# Reshaping a nanobody against a halobacterial DUF424 protein

The surface that this nanobody covered on its target, a DUF424 domain-containing protein from Halobacteria, was built mostly from strands, together with several loops and a short stretch of helix. It mixed leucines and aromatic rings with polar and acidic side chains, and it included the tryptophan and methionine that end the chain.

Target sequence: MTDDEGTDAPADAKLLLTERETEEGLLVSVCDADVLGETFEDGELSLSVTEEFYGGDSASTEAVAASLARCDTANLVGEMAVEIAIDEGFVDEANVLDIDGTRHAQLLWM

Starting nanobody: QVQLQESGGGLVQAGGSLRLSCAASGNTSRIGFMGWYRQAPGKERELVASIVNIDRINYADSVKGRFTISRDNAKNTVYLQMNSLKPEDTAVYYCAAKLLLNLNPTPENFFGPQYWGQGTQVTVSS

Predicted starting complex, target first:
């Protein structure tokens, strides 16, 4: 069963990427696929990973890094999504929110 | 959850000066952007000056050299020193802020500020 693949793309569908090109710039949303649709809470804070906002296309680590490098702003949820931004130097780990077993960060280039 | 309070607006003669203040309160520990926008009658709201993170400052071309934005990080307060004022600077000036984190993003708040003050009128008479 571990080698049974429905399509080649879903085998590495661990990250979801949405790009929105607007007159104000490039908006990027990234989440780990396994947090999509979840709500994370810590005291007064609540983070909902909505399909409307984060339900993008499956993407590789490389595609995510490339989108983050050229975006004007980005929202990131999940261990893998946030780690990419830290590893690329786009986000300082000190500015990452740990909430209810997941991580959240934003790239803000305004 | 963040409240912005402007002060310092008023009526001034052309060539004069005003200093606007904006104090942020509430859940402010992770503000990543603070800035000033203005809106003249019949015009769209426009960015005047901003501070992003610690030290990235931006100005609208129309105010460069005349306006200076500064921040008191300990108080989460930004200031706009407006010198050499012109009648075309007449507008309602709004303080705006955006957090480093956007837990519940929407299309409306994804690029723009998440929090706005009520505005303060600046009127420059000729």
């Amino acid at each position: 069963m571990t080698d049974d693949e429905g399509t080649d793309a879903p085998a590495d569908a661990k990250l979801l990427l949405t790009e929105r090109e607007t007159e104000e710039g490039l908006l990027v949303s990234v989440c780990d696929a396994d947090v999509l649709g979840e709500t994370f809470e810590d005291g007064e804070l609540s983070l909902s990973v909505t399909e409307e906002f984060y339900g993008g296309d499956s993407a590789s680590t490389e595609a995510v890094a490339a989108s983050l490098a050229r975006c004007d702003t980005a929202n990131l949820v999940g261990e893998m999504a946030v780690e990419i931004a830290i590893d690329e130097g786009f986000v300082d780990e000190a500015n990452v929110l740990d909430i209810d077993g997941t991580r959240h960060a934003q790239l803000l280039w305004m | 959850q963040v409240q912005l309070q402007e002060s310092g607006g008023g009526l001034v003669q052309a060539g004069g000066s005003l200093r606007l203040s904006c104090a942020a309160s509430g859940n402010t520990s992770r503000i990543g952007f603070m800035g000033w926008y203005r809106q003249a009658p019949g015009k769209e709201r426009e960015l005047v000056a901003s501070i992003v993170n610690i030290d990235r400052i931006n100005y609208a071309d129309s105010v460069k050299g005349r306006f200076t934005i500064s921040r008191d990080n300990a108080k989460n307060t930004v200031y706009l020193q407006m010198n050499s004022l012109k009648p075309e600077d007449t507008a309602v000036y709004y303080c705006a802020a955006k957090l480093l984190l956007n837990l519940n993003p929407t299309p409306e708040n994804f690029f723009g500020p998440q929090y706005w003050g009520q505005g303060t009128q600046v009127t420059v008479s000729s």

All structures and effects described here were computed, and none was measured in an experiment. Residues are numbered sequentially along each chain, without an antibody numbering scheme. Each design was made from the best one so far, called the working design, and compared with it.

## 1. F111V

With F111V in CDR3, computed binding went down sharply. The binder's Phe111 had rested against target Thr22, Glu24, Gly25, Leu27, Asp72 and Thr73, and the valine variant could not be placed reliably on the target. Valine is also hydrophobic, but it is short and branches next to the backbone, so it probably lacked the reach to fill this site.

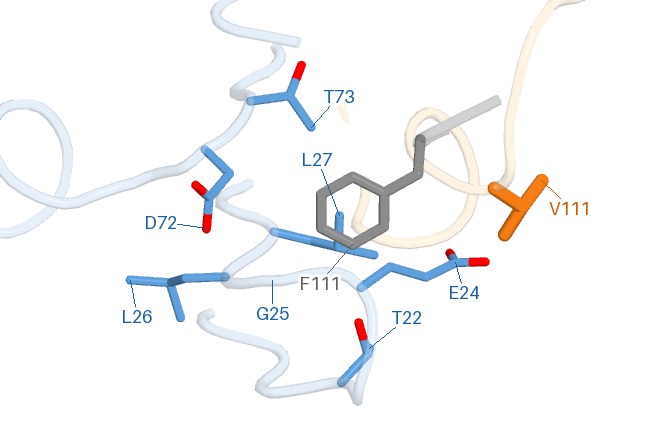
F111V near target Thr22, Glu24, Leu27 and Thr73, with the old side chain in gray, the new one in orange and target residues in blue. Here and below, any dashes link polar atoms that lie close in one sampled model; the text goes by what most predictions agree on, which may be fewer bonds.

## 2. K98R

K98R, also in CDR3, raised computed binding and entered the working design. Lysine had leaned on target Leu108, whereas arginine formed a hydrogen bond with target Gln106. Arginine keeps the positive charge while offering hydrogen-bond donors farther from the backbone. That gain apparently outweighed a lost contact between binder Phe110 and target Ala74.

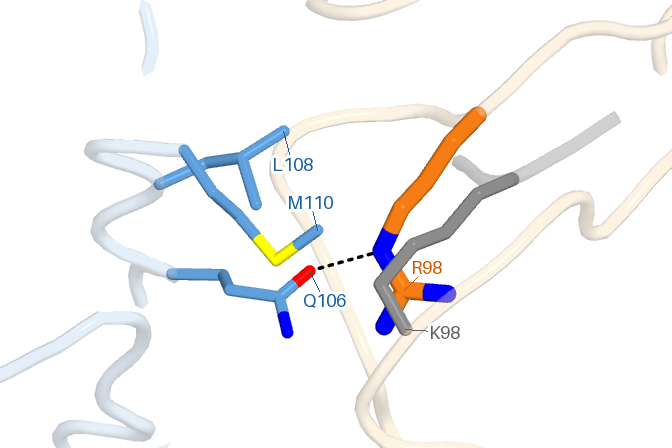
K98R beside target Gln106, Leu108 and Met110.

## 3. L100N+L103K+N104R

The CDR3 replacements L100N+L103K+N104R sent computed binding far down. Binder Leu100 had touched target Asn95 and Leu108 and shared a backbone hydrogen bond with Gln106. Binder Leu103 had sat against target Leu45, Leu47 and His104, while its neighbor Asn104 only grazed target Ser46. No dependable complex emerged, perhaps because polar and charged groups are costly to bury against leucines.

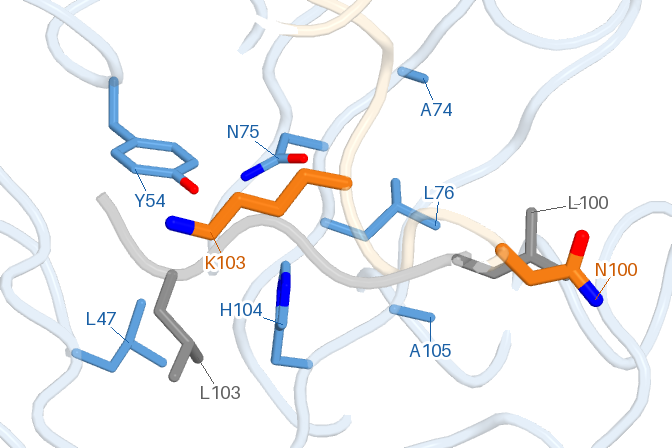
L103K and L100N among target Leu47, Asn75 and His104.

## 4. N58F+N102H+L103N

Computed binding fell steeply with N58F+N102H+L103N, and the binder's position became uncertain. Its Asn58, in CDR2, had brushed target Met110, and its Asn102 had made backbone hydrogen bonds to target Asn75 and His104. Removing binder Leu103 from the target's leucine patch was again a plausible cause, although the replacements were not tested separately.

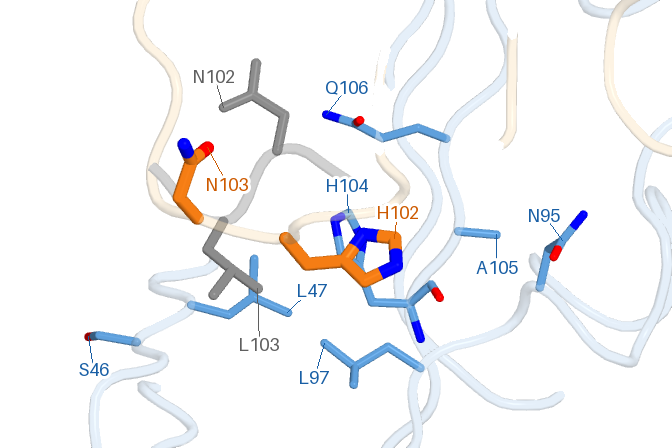
L103N and N102H near target Leu47, Leu97 and His104.

## 5. R98S+P105L+F110T

R98S+P105L+F110T, all in CDR3, caused a large drop in computed binding and left no trustworthy pose. Serine was probably too short to keep the bond from binder Arg98 to target Gln106. Binder Pro105 had lain against target Phe53 and Tyr54, and binder Phe110 against target Leu27, Phe53, Thr73 and Asn75, a span that threonine would struggle to cover.

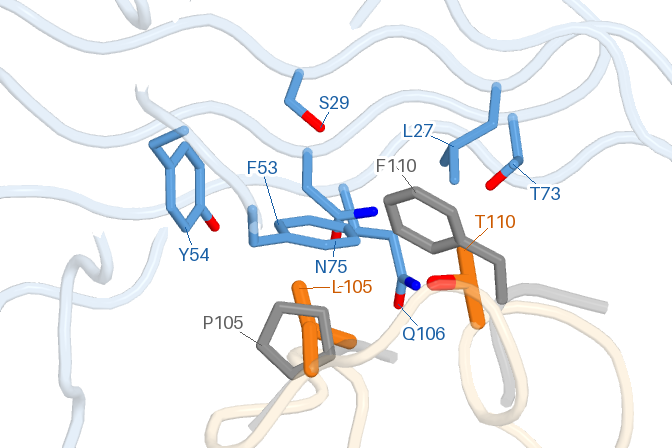
F110T and P105L with target Leu27, Phe53, Tyr54 and Thr73.

## 6. G32S+L100F

After G32S+L100F, computed binding went far down. Binder Gly32, in CDR1, had lightly touched target Leu108, which binder Leu100 also contacted. Both replacements added bulk near that residue, so crowding may have been the problem, but the new complex was too uncertain to show it.

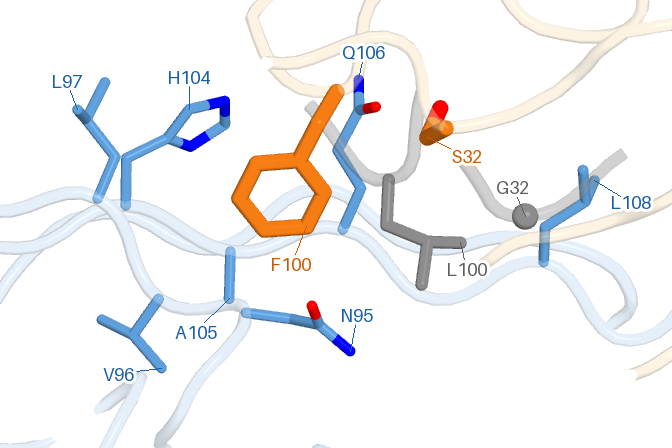
L100F and G32S around target Asn95, Gln106 and Leu108.

## 7. L100Q+L101I+F111G

L100Q+L101I+F111G lowered computed binding greatly, and no credible arrangement was found. Within CDR3, glutamine made position 100 polar, and isoleucine reshaped the side chain that had met target Leu97 and His104. Glycine removed the ring that had lain by target Glu24, Thr73 and Met110. Given design 1, that last loss may have been enough by itself.

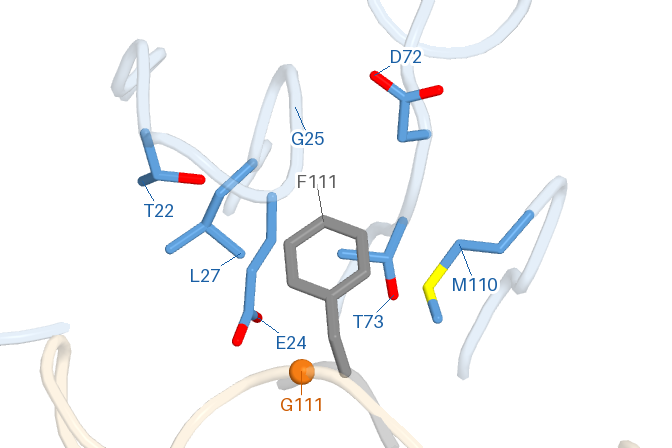
F111G facing target Glu24, Asp72, Thr73 and Met110.

## 8. L100I+L103Y

Computed binding dropped heavily with L100I+L103Y, and the new contacts could not be established. Both CDR3 side chains stayed largely hydrophobic, which suggests that shape mattered too. Tyrosine may have been too bulky beside target Leu45 and Leu47, or isoleucine's earlier branch may have fitted poorly between target Asn95 and Leu108.

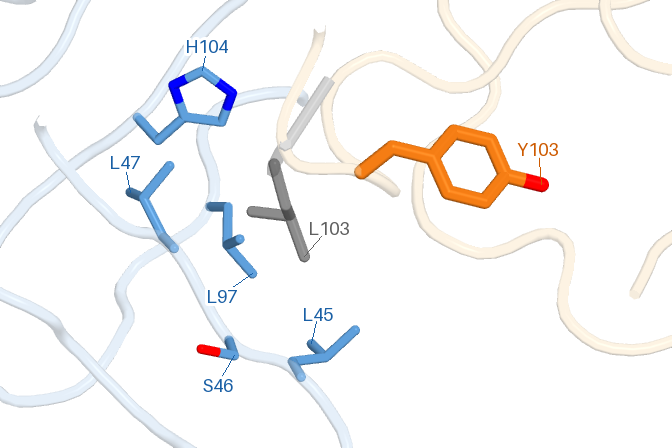
L103Y beside target Leu45, Leu47, Leu97 and His104.

## 9. L100T+P105F+T106F

With L100T+P105F+T106F in CDR3, computed binding went down by a wide margin. Binder Thr106 had no lasting contact to lose. However, the design also shortened the side chain next to target Leu108 and removed the proline next to target Phe53. Poorer packing or an altered loop shape could explain why it found no reliable position.

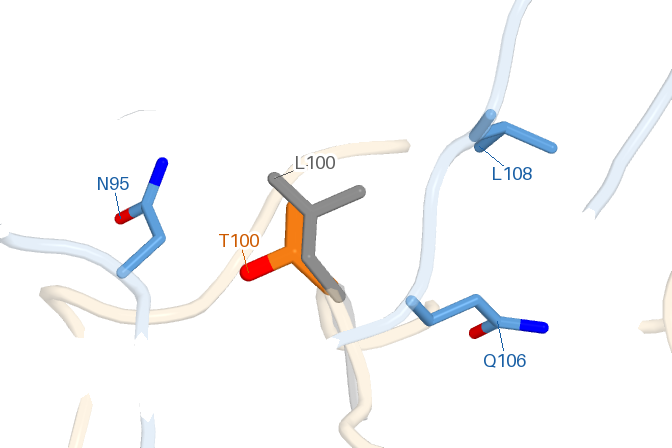
L100T with target Asn95, Gln106 and Leu108.

## 10. V52N+F110Y

Computed binding went up with V52N+F110Y, and both replacements joined K98R in the working design. In CDR2, Val52 had made nonpolar contact with target Leu108 and Met110, while Asn52 hydrogen-bonded to the Leu108 backbone. A hydrophobic target residue can thus still offer a polar partner.

In CDR3, Tyr110 stayed on target Leu27 and Phe53 but left Thr73 and Asn75, and binder Asn102 also lost its bond to Asn75. The new CDR2 bond may have helped, but neither replacement can be credited alone.

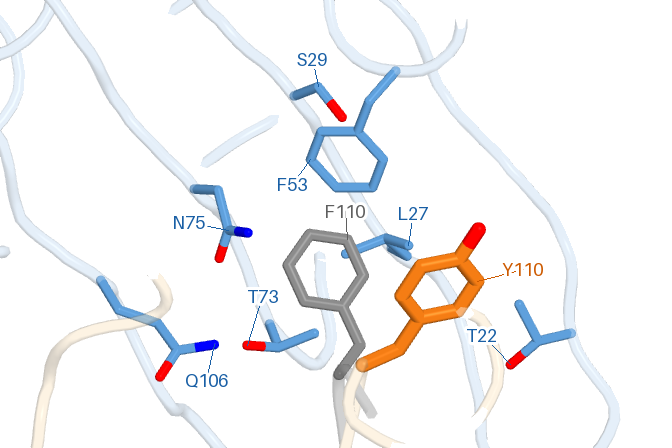
F110Y among target Thr22, Leu27, Phe53 and Thr73.

## 11. I54P

I54P left computed binding essentially unchanged and was not carried forward. This CDR2 position switched from target Trp109 to Phe90, while binder Arg98 lost contact with target Leu108. Trading one aromatic neighbor for another seems to have been a roughly even exchange.

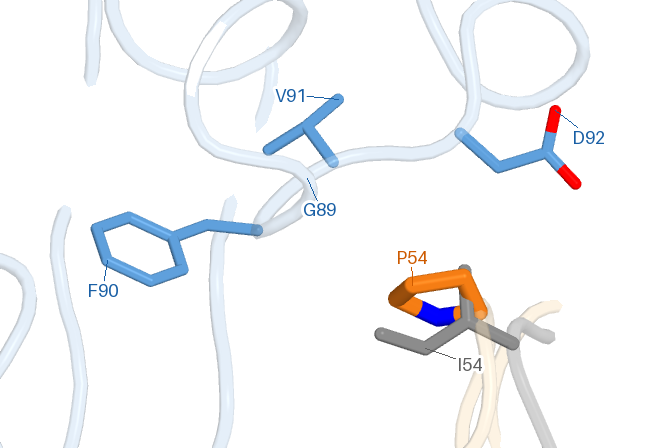
I54P next to target Gly89, Phe90, Val91 and Asp92.

## 12. L101Y+P105A+F111L

L101Y+P105A+F111L brought computed binding down. In CDR3, Tyr101 still met target Leu97 and His104, and Ala105 still met target Phe53, but Leu111 kept only target Glu24 and Met110 from the ring's broad footprint. Binder Arg30 also lost its hydrogen bond to the backbone of target Asn95. Gains elsewhere, including a backbone bond between binder Leu103 and target Ser48, apparently did not compensate.

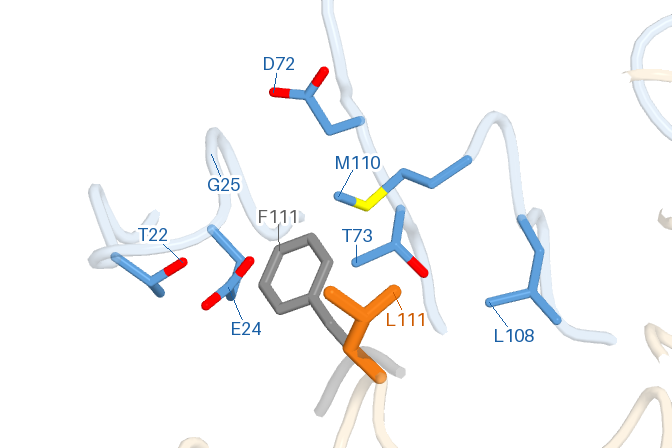
F111L near target Glu24, Thr73 and Met110.

## 13. F33L+R56S+P105L

A large fall in computed binding followed F33L+R56S+P105L. In CDR1, Leu33 kept target Leu108 and added Met110, and in CDR3, Leu105 stayed on target Phe53. In CDR2, Ser56 still touched target Trp109 but lacked arginine's hydrogen bond to its backbone. The backbone bond from binder Asn102 to target His104 also disappeared, so lost polar contacts may have contributed.

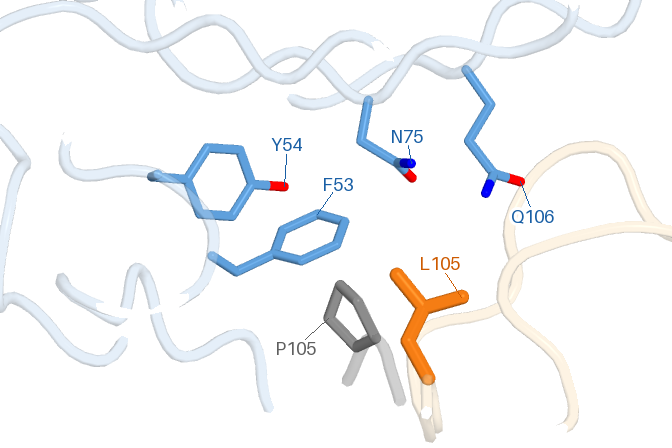
P105L beside target Phe53 and Tyr54.

## 14. G32S+P105R+F111P

G32S+P105R+F111P drove computed binding far down, leaving the complex poorly defined. Serine added a side chain near target Leu108, and flexible, charged arginine displaced the compact proline on target Phe53. Proline at binder position 111 probably fell short of the surface around target Glu24 and Thr73, and it may also have distorted CDR3.

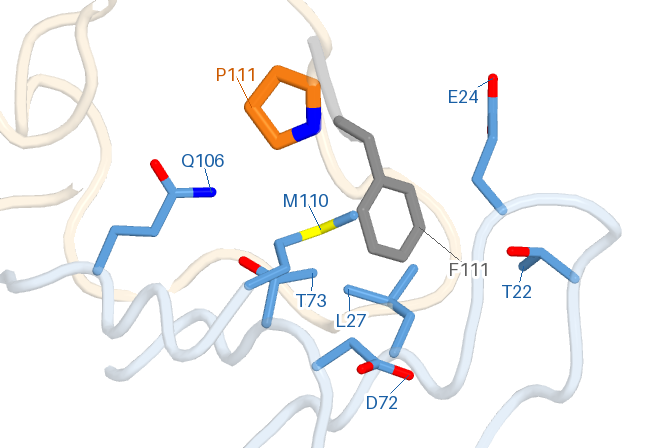
F111P with target Thr22, Glu24, Leu27 and Thr73.

## 15. F33A+Q114L

With F33A+Q114L, computed binding went down. The CDR1 ring had rested on target Leu108, whereas Ala33 only skimmed target Met110, as did Leu114 at a previously unengaged CDR3 position. The binder shifted, bringing its Ser50 onto target Met110 and its Ile54 onto target Phe90 and Val91. It also lost the hydrogen bonds from its Arg98 and Asn102 to target Gln106 and His104, possibly a greater cost.

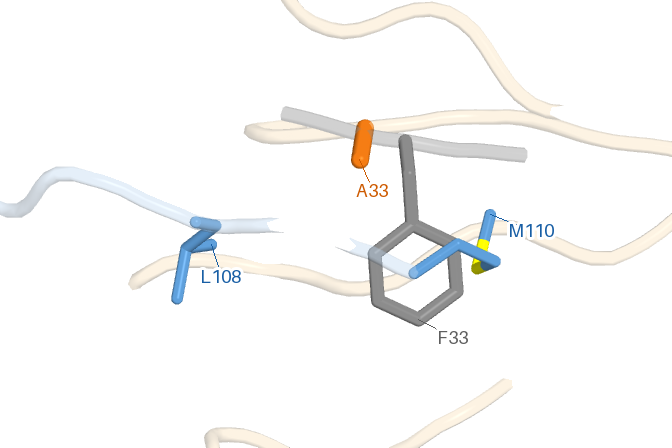
F33A near target Leu108 and Met110.

## 16. R30S+F111L+Q114L

With R30S+F111L+Q114L, computed binding went up, and this became the working design. In CDR1, Ser30 gave up arginine's bonds to the backbone of target Asn95 and Val96. Binder Leu111 retained only target Glu24, Thr73 and Met110, and binder Leu114 made no stable contact.

Those local changes do not explain the gain, but the binder also moved. Its Phe33 reached target Trp109, its Asn53 hydrogen-bonded to target Asn95, and its Ile54 met target Phe90. The new seating may have repaid the loss of bonds to target Gln106 and His104 and of packing against Leu47.

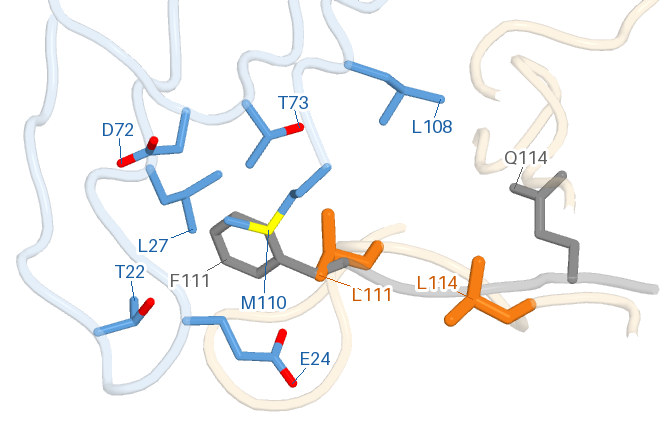
F111L and Q114L with target Glu24, Thr73, Leu108 and Met110.

## 17. L100I

The single replacement L100I lowered computed binding. This CDR3 residue kept target Gln106 and Leu108 but no longer reached Asn95, and a new contact between binder Arg98 and target Met110 did not make up the difference. Leucine and isoleucine have the same atoms, so the position of the branch probably decided the fit.

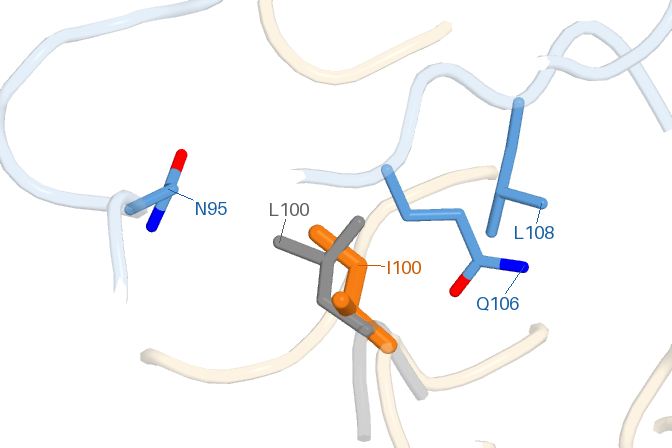
L100I among target Asn95, Gln106 and Leu108.

## 18. R56D+L111F

Computed binding went down sharply with R56D+L111F. The restored binder Phe111 added target Leu108 to its contacts, and binder Asp56 stayed against target Trp109. However, binder Asn53 lost its bond to target Asn95, and binder Leu100 came away from target Asn95 and Gln106. Reversing a positive charge against this acidic target may have been harmful, or the ring may no longer have suited the shifted pose.

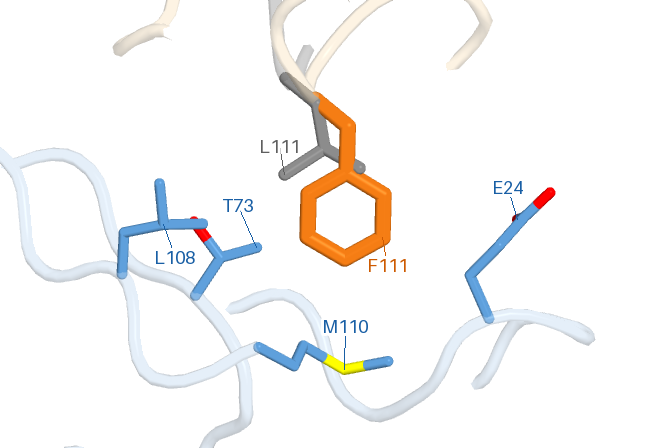
L111F beside target Glu24, Thr73, Leu108 and Met110.

## 19. F33A+M34I+N102R

F33A+M34I+N102R raised computed binding, and all three replacements were kept. In CDR1, Ala33 gave up target Leu108 and Trp109 but held Met110, which Ile34 now brushed as well. Binder Tyr37 and Ser50 also closed in on that methionine, perhaps using space vacated by the ring, and binder Ile54 gained target Asp92.

In CDR3, Arg102 only grazed target His104 and Gln106, without asparagine's backbone bond to Asn75, and binder Leu103 and Leu111 lost some packing. Since F33A had accompanied a decline in design 15, its value probably depended on the surrounding sequence.

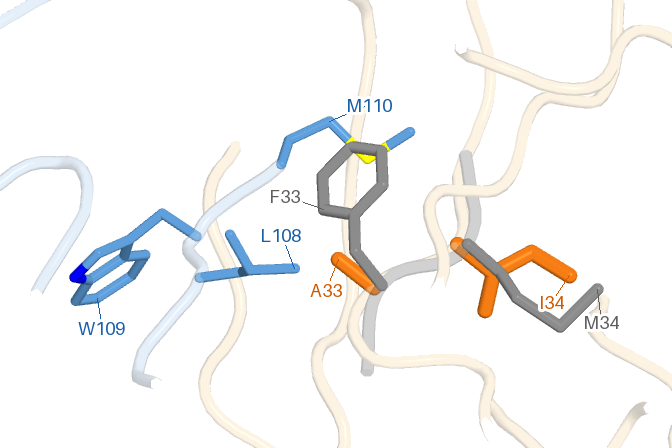
F33A and M34I near target Leu108, Trp109 and Met110.

## The resulting nanobody

Design 19 was the best overall, with a confidently predicted interface and computed binding far above that of the starting nanobody. It carried R30S+F33A+M34I+V52N+K98R+N102R+F110Y+F111L+Q114L.

Final sequence: QVQLQESGGGLVQAGGSLRLSCAASGNTSSIGAIGWYRQAPGKERELVASINNIDRINYADSVKGRFTISRDNAKNTVYLQMNSLKPEDTAVYYCAARLLLRLNPTPENYLGPLYWGQGTQVTVSS

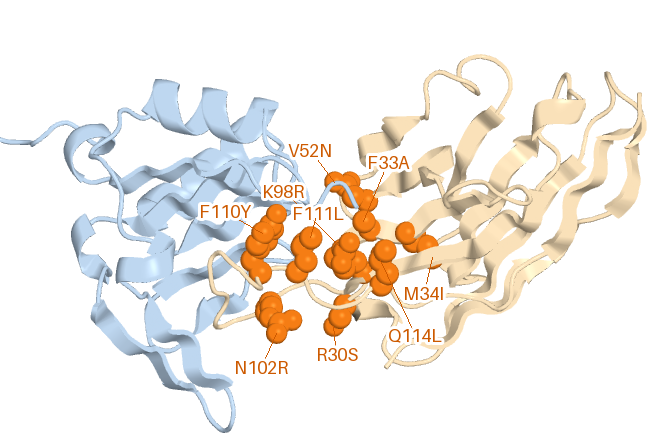
The whole final complex, with the target in pale blue, the binder in pale orange and side chains that differ from the start as orange spheres.

## What this target wants from a binder

The predictions favored a CDR3 with well-fitted hydrophobic side chains. In the final complex, binder Leu100 lay on target Asn95, Gln106 and Leu108, binder Leu101 on target His104 and Ala105, and binder Leu103 on target Leu45. The binder's Pro105, Pro107 and Tyr110 gathered around target Phe53, with the tyrosine also covering target Leu27 and hydrogen-bonding to Thr22. Position 111, beside target Glu24, accepted phenylalanine or leucine depending on context.

Around the end of the target chain, the predictions favored hydrogen bonds alongside packing. Binder Arg98, the only improvement tested alone, finished bonded to the backbone of target Met110, while binder Asn52 bonded to the backbone of target Leu108 and binder Asn53 to target Asn95. The binder's small Ala33 joined Tyr37 and Ser50 around target Met110, and its Ile54 and Arg56 covered target Phe90 and Trp109 between them.

The clearest things to avoid were valine at binder position 111 and isoleucine at 100, each of which lowered computed binding on its own. The predictions also disfavored every design that replaced Leu103, Pro105 or Arg56, removed the aromatic ring at 110, or put glycine or proline at 111. Those replacements always came with others, so their individual costs remained uncertain.